The binder, an antibody Fv, covered a surface of short strands and loops on an ATP synthase F1 complex delta/epsilon subunit N-terminal domain-containing protein from unclassified Candidatus Dependentiae. This surface mixed exposed hydrophobic side chains with acidic, basic and neutral polar ones. All complexes were modeled, so the structures and binding outcomes described here are predictions, not measurements.

Target: MNQLLTVTIVTPSGEKTFEAEWLEIETPSGNRVIKVGHAPMIAQLLPQSALKYLKPGGAIESSLITQGVVRVERALALVVADQP

Starting Fv: VH: EVQLVESGGGLVQPGGSLRLSCAASGFTVSSHYMTWVRQAPGKGLEWIGYIGRGEGYTYYASWAKSRSTISRDTSKNTVYLQMGSLRAEDMAVYYCARGSEEGTSSADAWGQGTTVTVSS VL: AIRMTQSPSSFSASTGDRVTITCQASESIYHFLSWYQQKPGKAPKLLIYYANQLESGVPSRFSGSGSGTDFTLTISSLQPEDFATYYCAQTYEDEGYDTVFGGGTKVEIK

The two are predicted to dock like this:
């Protein structure tokens, strides 16, 4: 099986972790697509933007956030965000 | 109704510059990625660059970066393209397009285009 | 930079035909591909985004498939208004990738 990105989203109400083929984020400097093997980075998310991702066998999903940050290391993406 | 109207095309001389306007109605330009695309006569589509939502970060195709500037004036709900050092290959119809809020760089609304002709 | 190879460059078809147009990327672009329709003298119109998502208002006879490097636009039963030029567009705007259109596929009446 191809390796998948592990995504953890942490909000004040809790956290969820899932595997995804990719995570797309919006930053003040443009959109970024995160997938397995992505170079390490930390980015502030554009306020009032959506996290978009594709779980294996699923449809593209969208989660609205009000503000947040993402930290990426190779196969992991950690998102810490507020929700509307 | 969403509408985009490009203007500022016309005849320019080699080595000259252009400044195109894209007046928008039915939505706020700062709430969407706004994109410029051109099409030379009988040729395909070529992306130039965009200006992003909110603070307005700009990003350009590698070929356009050194001689292009995309800007906007939110009080006039208008996006601009300036391009210098024009050559014959810059002769084209120039389109302004609105990026989808749901999609990243997919353009869900387009203007009719404005034609730039570069004299020989 | 990513290259997008679109085929065929043109072909003739009849109303009612099932039409298939392909687009190949020089490296994986996952699902980040859109399809546009353009009629002579008109601006492009978005048909498909994220490789297989139908844009609102686009007839269901249009569909997209594929991921990675190989993508297909299908028109299940060609209508008179579908004679046009079709473009794929790589929409993977990450880490040094420019947005790139395919060269186009002209669908002509037979």
């Amino acid at each position: 099986m191809n390796q998948l990105l592990t995504v953890t989203i942490v909000t004040p109400s809790g956290e969820k972790t899932f595997e995804a083929e990719w995570l797309e984020i919006e930053t003040p400097s443009g959109n970024r697509v995160i997938k397995v093997g992505h170079a390490p980075m930390i980015a502030q998310l554009l306020p009032q933007s959506a996290l978009k991702y594709l779980k294996p066998g699923g449809a593209i999903e969208s989660s609205l956030i009000t503000q947040g940050v993402v930290r990426v290391e190779r196969a992991l993406a950690l998102v810490v965000a507020d929700q509307p | 109704e969403v509408q985009l109207v490009e203007s500022g095309g016309g005849l320019v001389q080699p080595g000259g510059s252009l400044r195109l306007s894209c007046a928008a109605s039915g939505f706020t330009v700062s709430s969407h990625y706004m994109t410029w695309v051109r099409q030379a006569p009988g040729k395909g589509l070529e992306w130039i660059g965009y200006i992003g939502r909110g603070e307005g970060y700009t990003y350009y195709a590698s070929w356009a970066k050194s001689r292009s500037t995309i800007s906007r004036d939110t009080s006039k709900n208008t996006v601009y393209l300036q391009m210098g050092s024009l050559r014959a290959e810059d002769m084209a119809v120039y389109y302004c397009a609105r990026g989808s809020e749901e999609g990243t760089s997919s353009a869900d609304a387009w203007g009719q285009g404005t034609t730039v002709t570069v004299s020989s | 930079a990513i290259r997008m190879t679109q085929s065929p460059s043109s072909f003739s078809a009849s109303t009612g035909d099932r039409v298939t147009i392909t687009c190949q990327a020089s490296e994986s672009i996952y699902h980040f591909l859109s399809w546009y329709q353009q009629k002579p003298g008109k601006a492009p119109k978005l048909l498909i985004y994220y490789a297989n998502q139908l844009e609102s208002g686009v007839p269901s006879r249009f569909s997209g498939s594929g991921s990675g490097t190989d993508f297909t636009l299908t028109i299940s039963s060609l209508q008179p208004e579908d004679f046009a030029t079709y473009y794929c567009a790589q929409t993977y705007e990450d880490e040094g990738y420019d947005t790139v259109f395919g060269g186009g596929t002209k669908v002509e009446i037979k």

Residues are numbered sequentially along each chain, not by an antibody scheme. Initially, the heavy chain met the target around Glu26, Ser29, Asn31, Leu46 and Lys52, while the light chain lay over target Trp22, Glu24, Val33 and Lys35. Each step was made on, and compared with, the template, meaning the best design so far.

## Step 1: CDR-L1

Light-chain F32M gave a predicted loss of affinity. Phe32 had rested against target Trp22, Val33 and Glu24, a largely nonpolar seat for its ring. The methionine variant could not be placed reliably, so its contacts were unknown, and the template was retained.

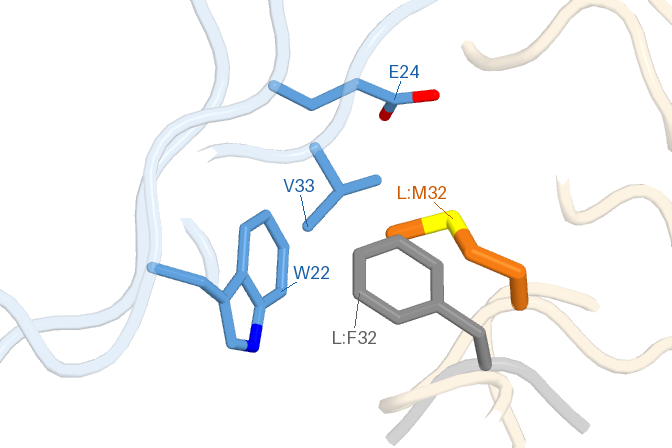
Light-chain F32M beside target Trp22, Glu24 and Val33, with the old side chain gray, the new one orange and target residues blue. These views use one predicted model apiece and draw its polar contacts as dashes; the text counts only contacts that most of the models share.

## Step 2: CDR-H3 and CDR-L3

Heavy-chain E101D with light-chain E95L left predicted affinity about the same. The shorter Asp101 gave up a marginal contact with target Lys52, while Leu95 grazed target Arg32, which Glu95 had not steadily reached. Both positions appeared peripheral, and neither mutation was kept.

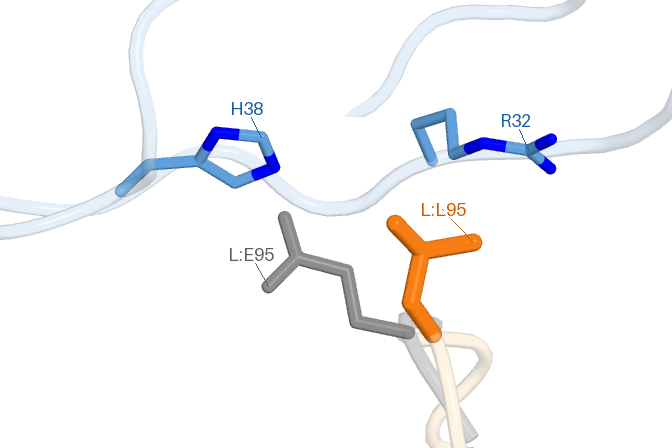
Light-chain E95L with target Arg32 and His38.

## Step 3: CDR-H3

Heavy-chain E101P/T104D caused a large predicted loss, with no dependable binding mode. Glu101 and Thr104 had only brushed target Lys52 and Asn31, respectively, so their contacts explained little. Proline may have distorted the loop, or aspartate may have been repelled by nearby target Glu24. The pair was discarded.

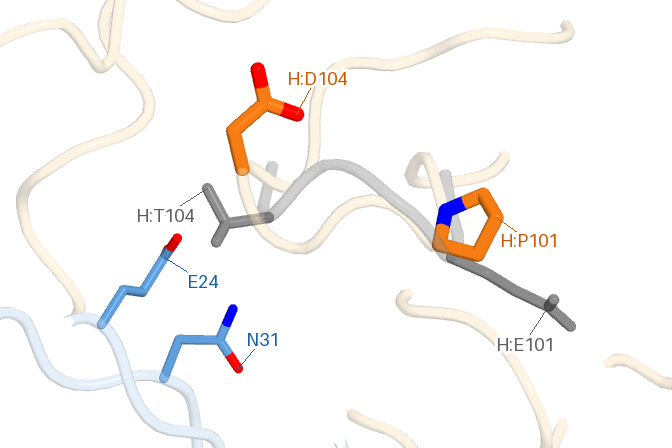
Heavy-chain E101P/T104D laid onto the earlier pose, with target Glu24 and Asn31.

## Step 4: CDR-H1 and CDR-H2

With heavy-chain Y33D/R53K, predicted affinity fell sharply and the variant's position became uncertain. Tyr33 had hydrogen-bonded to target Asn31, and Arg53 had formed a salt bridge with target Glu26 while lying against Leu46. Aspartate brought negative charge near Glu26, and lysine lacked arginine's broad guanidinium group. Either could have been responsible, and both were dropped.

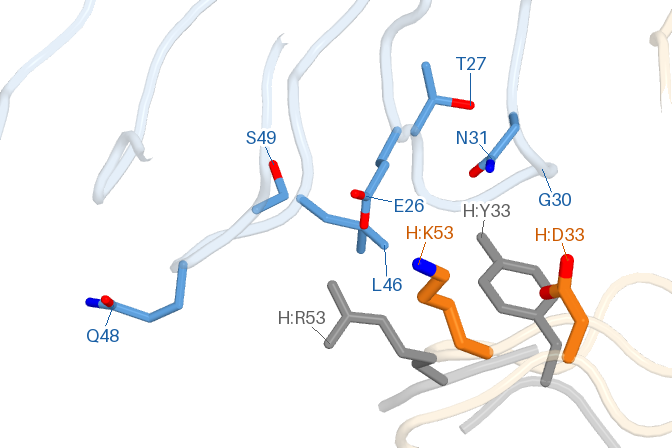
Heavy-chain Y33D/R53K with target residues including Glu26, Asn31 and Leu46.

## Step 5: CDR-H2 and CDR-H3

Heavy-chain Y59H/E102G produced a predicted gain and became the template. Neither residue at position 59 touched the target steadily. Glu102 had made a backbone hydrogen bond with target Lys52, whereas Gly102 only skimmed Glu26, Asn31, Ala50 and Lys52. Removing an acid near Glu26 may have helped, but the contacts did not account for the gain.

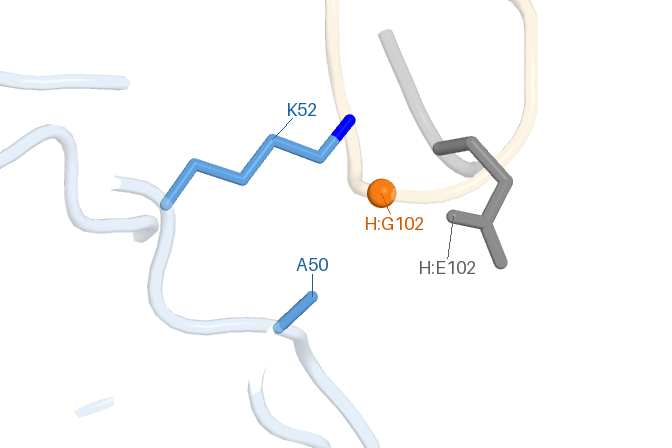
Heavy-chain E102G with target Ala50 and Lys52, the old binder laid onto the new pose.

## Step 6: CDR-H1 and CDR-H3

Heavy-chain Y33W/G102R made no appreciable difference to predicted affinity. Trp33 packed against target Asn31 in place of tyrosine's hydrogen bonds to that residue, and Arg102 restored the backbone bond with target Lys52. Bulkier side chains were evidently tolerated, but they were not adopted.

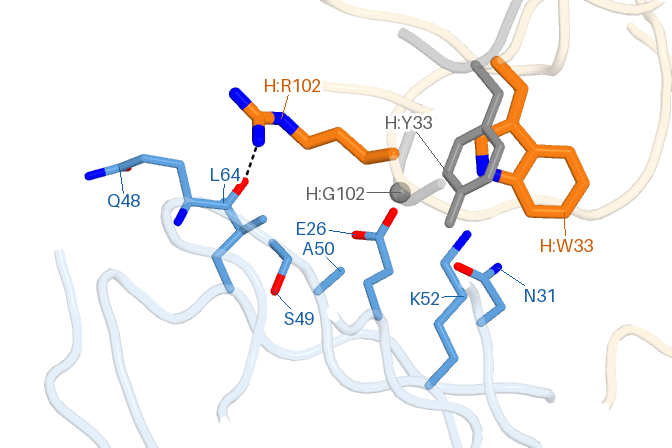
Heavy-chain Y33W/G102R with target residues including Glu26, Asn31 and Lys52.

## Step 7: CDR-H3 and CDR-L3

For heavy-chain G103S with light-chain T99S, predicted affinity increased, and both were carried forward. Gly103's backbone hydrogen bond with target Asn31 gave way to a faint contact between Ser103 and target Lys52. Heavy-chain Tyr33 also lost its bond to Asn31, and light-chain position 99 stayed off the interface. These changes offered no direct explanation, although serine may have favored a different loop shape.

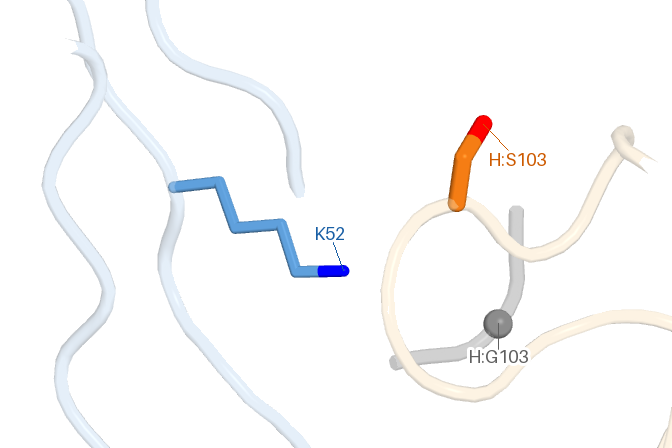
Heavy-chain G103S with target Lys52, the old binder laid onto the new pose.

## Step 8: CDR-H1

Heavy-chain Y33K brought a predicted gain and joined the template. Tyr33 had by then only grazed target Glu26, Gly30 and Asn31, and Lys33 merely brushed Asn31. New contacts arose elsewhere: heavy-chain Arg53 hydrogen-bonded to the target Pro47 backbone, while light-chain Tyr50 and Glu93 settled against target Trp22 and Gly30, respectively. A slimmer, positive side chain near acidic Glu26 may have let the Fv seat more closely.

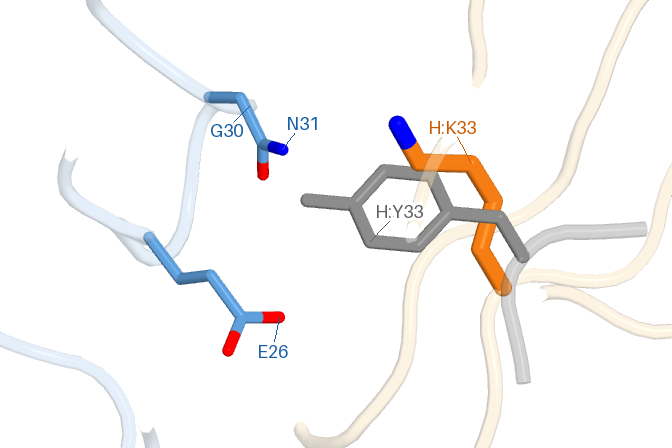
Heavy-chain Y33K with target Glu26, Gly30 and Asn31.

## Step 9: CDR-L1

Light-chain Y30F/F32S led to a steep decrease in predicted affinity, and no reliable complex emerged. Tyr30 had lain against target Trp22 and Lys35, and Phe32 against Trp22, Glu24 and Val33. Y30F removed only a hydroxyl, whereas F32S removed a whole ring from the hydrophobic patch, making it the likelier cause. Neither was kept.

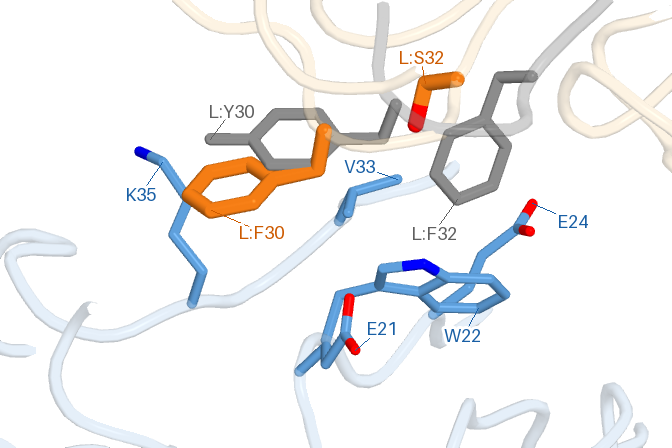
Light-chain Y30F/F32S with target residues including Trp22, Val33 and Lys35.

## Step 10: CDR-H2 and CDR-H3

Heavy-chain Y57F/T104H lowered predicted affinity and was set aside. Phe57 preserved tyrosine's packing on target Ser29. His104 traded threonine's hydrogen bond to target Asn31 for bonding and packing with Glu26, and light-chain Glu93 left target Gly30. The larger imidazole may have nudged the Fv away from that loop.

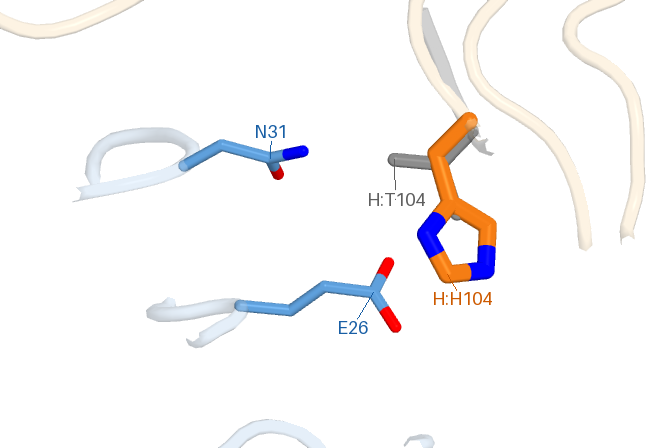
Heavy-chain T104H with target Glu26 and Asn31.

## Step 11: CDR-H3 and CDR-L3

Combining heavy-chain S105R with light-chain Y92W resulted in a predicted loss. Ser105 had scarcely reached target Asn31, whereas Arg105 bonded to its backbone and formed a salt bridge with Glu24. Trp92 packed on target Val33 and Lys35 but lacked tyrosine's hydrogen bond to Lys35. Light-chain Asp94 gained contact with target Arg32, while its neighbor Glu93 lost Gly30 and Asn31. The new salt bridge apparently could not offset the disturbance to CDR-L3, and the template stood.

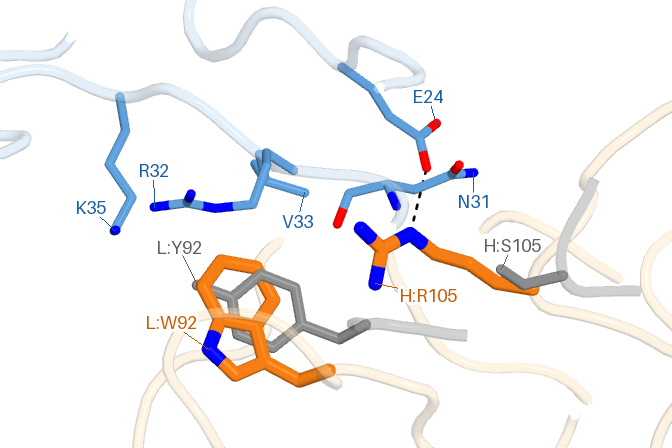
Light-chain Y92W and heavy-chain S105R with target residues including Glu24, Asn31, Val33 and Lys35.

## Step 12: CDR-L1

Light-chain F32N alone gave a large predicted loss and was rejected. The variant had no well-defined placement. A short polar amide was probably a poor substitute for the nonpolar bulk that Phe32 had laid against target Trp22, Glu24 and Val33.

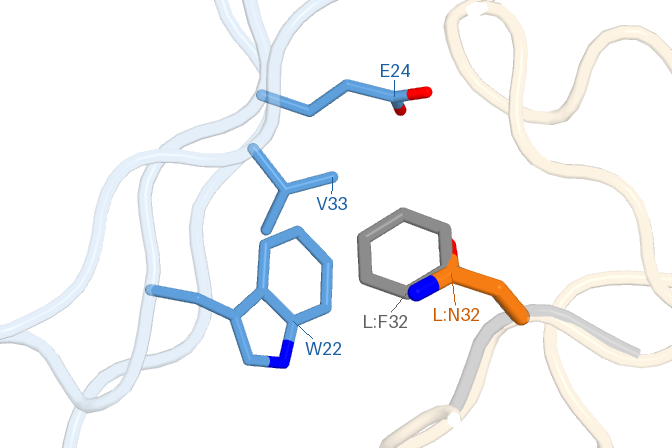
Light-chain F32N laid onto the earlier pose, with target Trp22, Glu24 and Val33.

## Step 13: CDR-H2 and CDR-H3

After heavy-chain G52N/T104P, predicted affinity was essentially unchanged. Unlike glycine, Asn52 reached the target, hydrogen-bonding to the backbone of Thr27 and Pro28, and heavy-chain Tyr57 also met Pro28. Pro104, however, lost threonine's bond to target Asn31, and light-chain His31 and Tyr50 slipped off target Leu54 and Trp22, respectively. The changes seemed to cancel, and the pair was not retained.

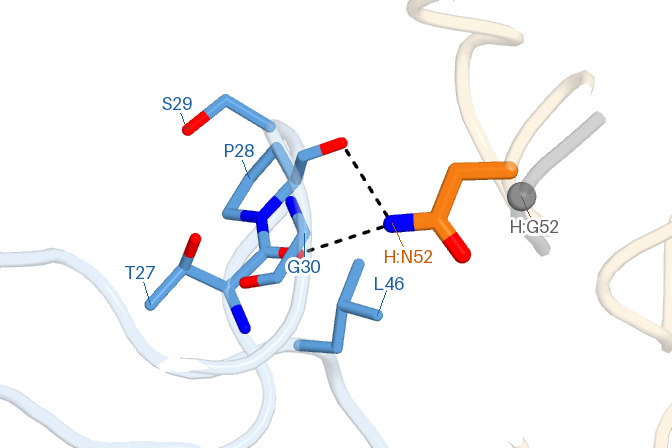
Heavy-chain G52N with target residues including Thr27, Pro28 and Ser29.

## Step 14: CDR-H3 and CDR-L1

Heavy-chain S105N with light-chain F32M raised predicted affinity and became the template. Asn105, like serine, only grazed target Asn31. Met32 kept phenylalanine's packing on target Trp22, Glu24 and Val33, and light-chain His31 now also leaned on Trp22, although heavy-chain Arg53 lost a bond to the target Gln48 backbone. F32M had given a predicted loss in step 1, so its value apparently depended on S105N or the mutations adopted in between.

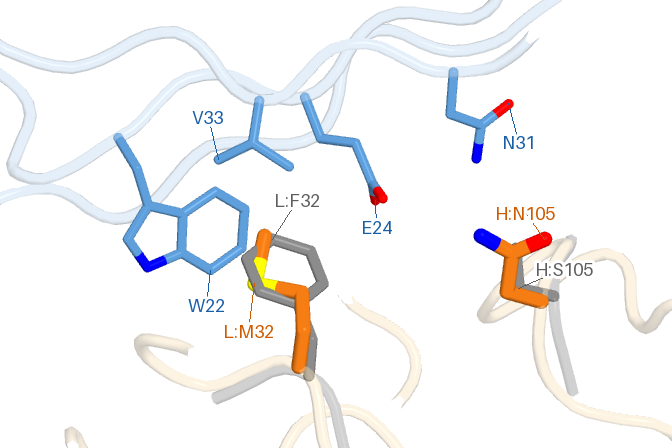
Light-chain F32M and heavy-chain S105N with target Trp22, Glu24, Asn31 and Val33.

## Step 15: CDR-L1 and CDR-L3

Light-chain M32N/D94Q sharply decreased predicted affinity, leaving the binding mode unresolved. Asparagine again replaced a nonpolar residue facing target Trp22 and Val33. Asp94 had bonded to the target Val33 backbone and formed a salt bridge with Lys35, which neutral glutamine could not form. Given step 12, Asn32 alone might have explained the result. Both mutations were dropped.

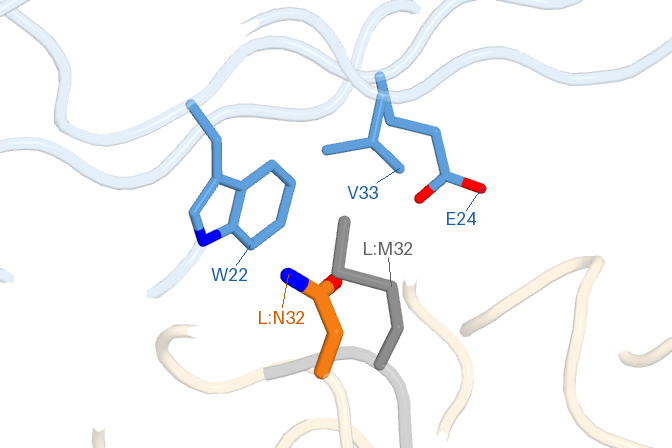
Light-chain M32N with target Trp22, Glu24 and Val33.

## Step 16: CDR-L3

Light-chain T91Y/Y92V registered a predicted loss and was not kept. Thr91 had brushed target Glu24, and Tyr92 had packed on Val33 and hydrogen-bonded to Lys35, but neither replacement made steady contact. Light-chain Tyr30 exchanged target Trp22 for Val33, while Tyr50 and Glu93 lost target Lys52 and Gly30, respectively. Valine was presumably too short, and the adjacent ring did not compensate.

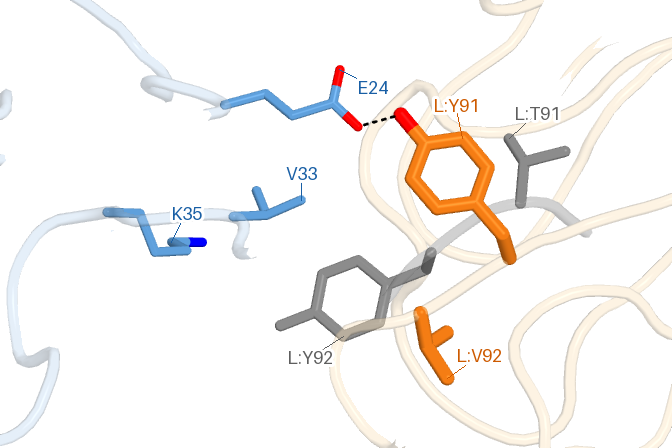
Light-chain T91Y/Y92V with target Glu24, Val33 and Lys35.

## Step 17: CDR-L1

With light-chain Y30G/M32V came a large predicted loss and no trustworthy placement. Glycine removed the ring that had covered target Trp22 and Lys35. Valine, though hydrophobic, probably lacked methionine's reach across Trp22, Glu24 and Val33. The template was retained.

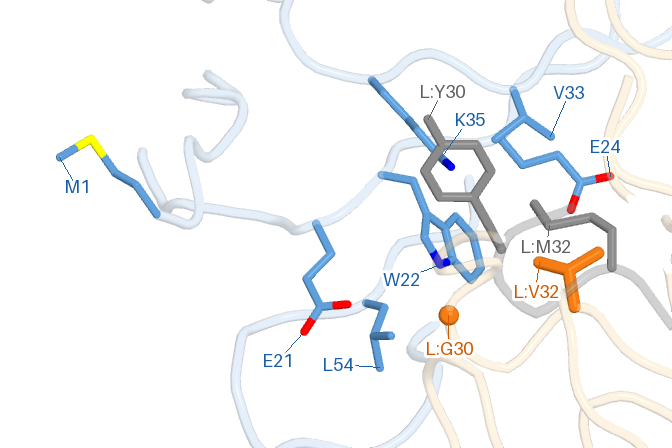
Light-chain Y30G/M32V with target residues including Trp22, Val33 and Lys35.

## Final design and target preferences

The best design came from step 14 and carried heavy-chain Y33K/Y59H/E102G/G103S/S105N and light-chain F32M/T99S. Its interface was modeled with confidence, and its predicted affinity far exceeded that of the starting Fv.

Final Fv: VH: EVQLVESGGGLVQPGGSLRLSCAASGFTVSSHKMTWVRQAPGKGLEWIGYIGRGEGYTHYASWAKSRSTISRDTSKNTVYLQMGSLRAEDMAVYYCARGSEGSTNSADAWGQGTTVTVSS VL: AIRMTQSPSSFSASTGDRVTITCQASESIYHMLSWYQQKPGKAPKLLIYYANQLESGVPSRFSGSGSGTDFTLTISSLQPEDFATYYCAQTYEDEGYDSVFGGGTKVEIK

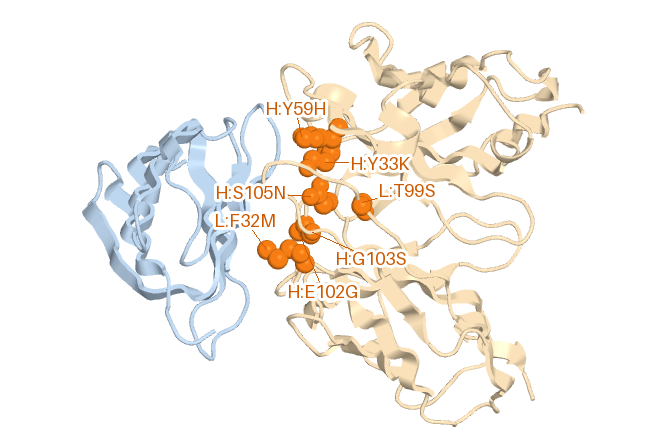
The final complex, with the target pale blue, the binder pale orange and side chains that differ from the start shown as orange spheres.

The predictions favored sizeable nonpolar cover for target Trp22 and Val33. Light-chain position 32 suited phenylalanine or, in the later context, methionine, with Tyr30, His31 and Tyr50 completing the packing around Trp22. Light-chain Tyr50 also hydrogen-bonded to target Glu24, while target Lys35 was held by a hydrogen bond from light-chain Tyr92 and a salt bridge from Asp94.

Near target Glu26, the predictions favored positive heavy-chain residues, with Arg53 forming the salt bridge and lysine preferred to tyrosine at position 33. The target segment from Pro28 to Asn31 took packing from heavy-chain Tyr57 and light-chain Glu93, and hydrogen bonds from Glu93 and heavy-chain Lys33, His59 and Thr104. Target Lys52 made backbone bonds with heavy-chain Glu101 and Gly102.

Short or polar residues at light-chain position 32 were the clearest thing to avoid. Replacing light-chain Tyr92, adding acids at heavy-chain 33 or 104, and placing bulky residues at heavy-chain 104 or 105 also accompanied predicted losses, although only in paired mutations. A new salt bridge or hydrogen bond brought no predicted gain when existing light-chain packing was lost along the way.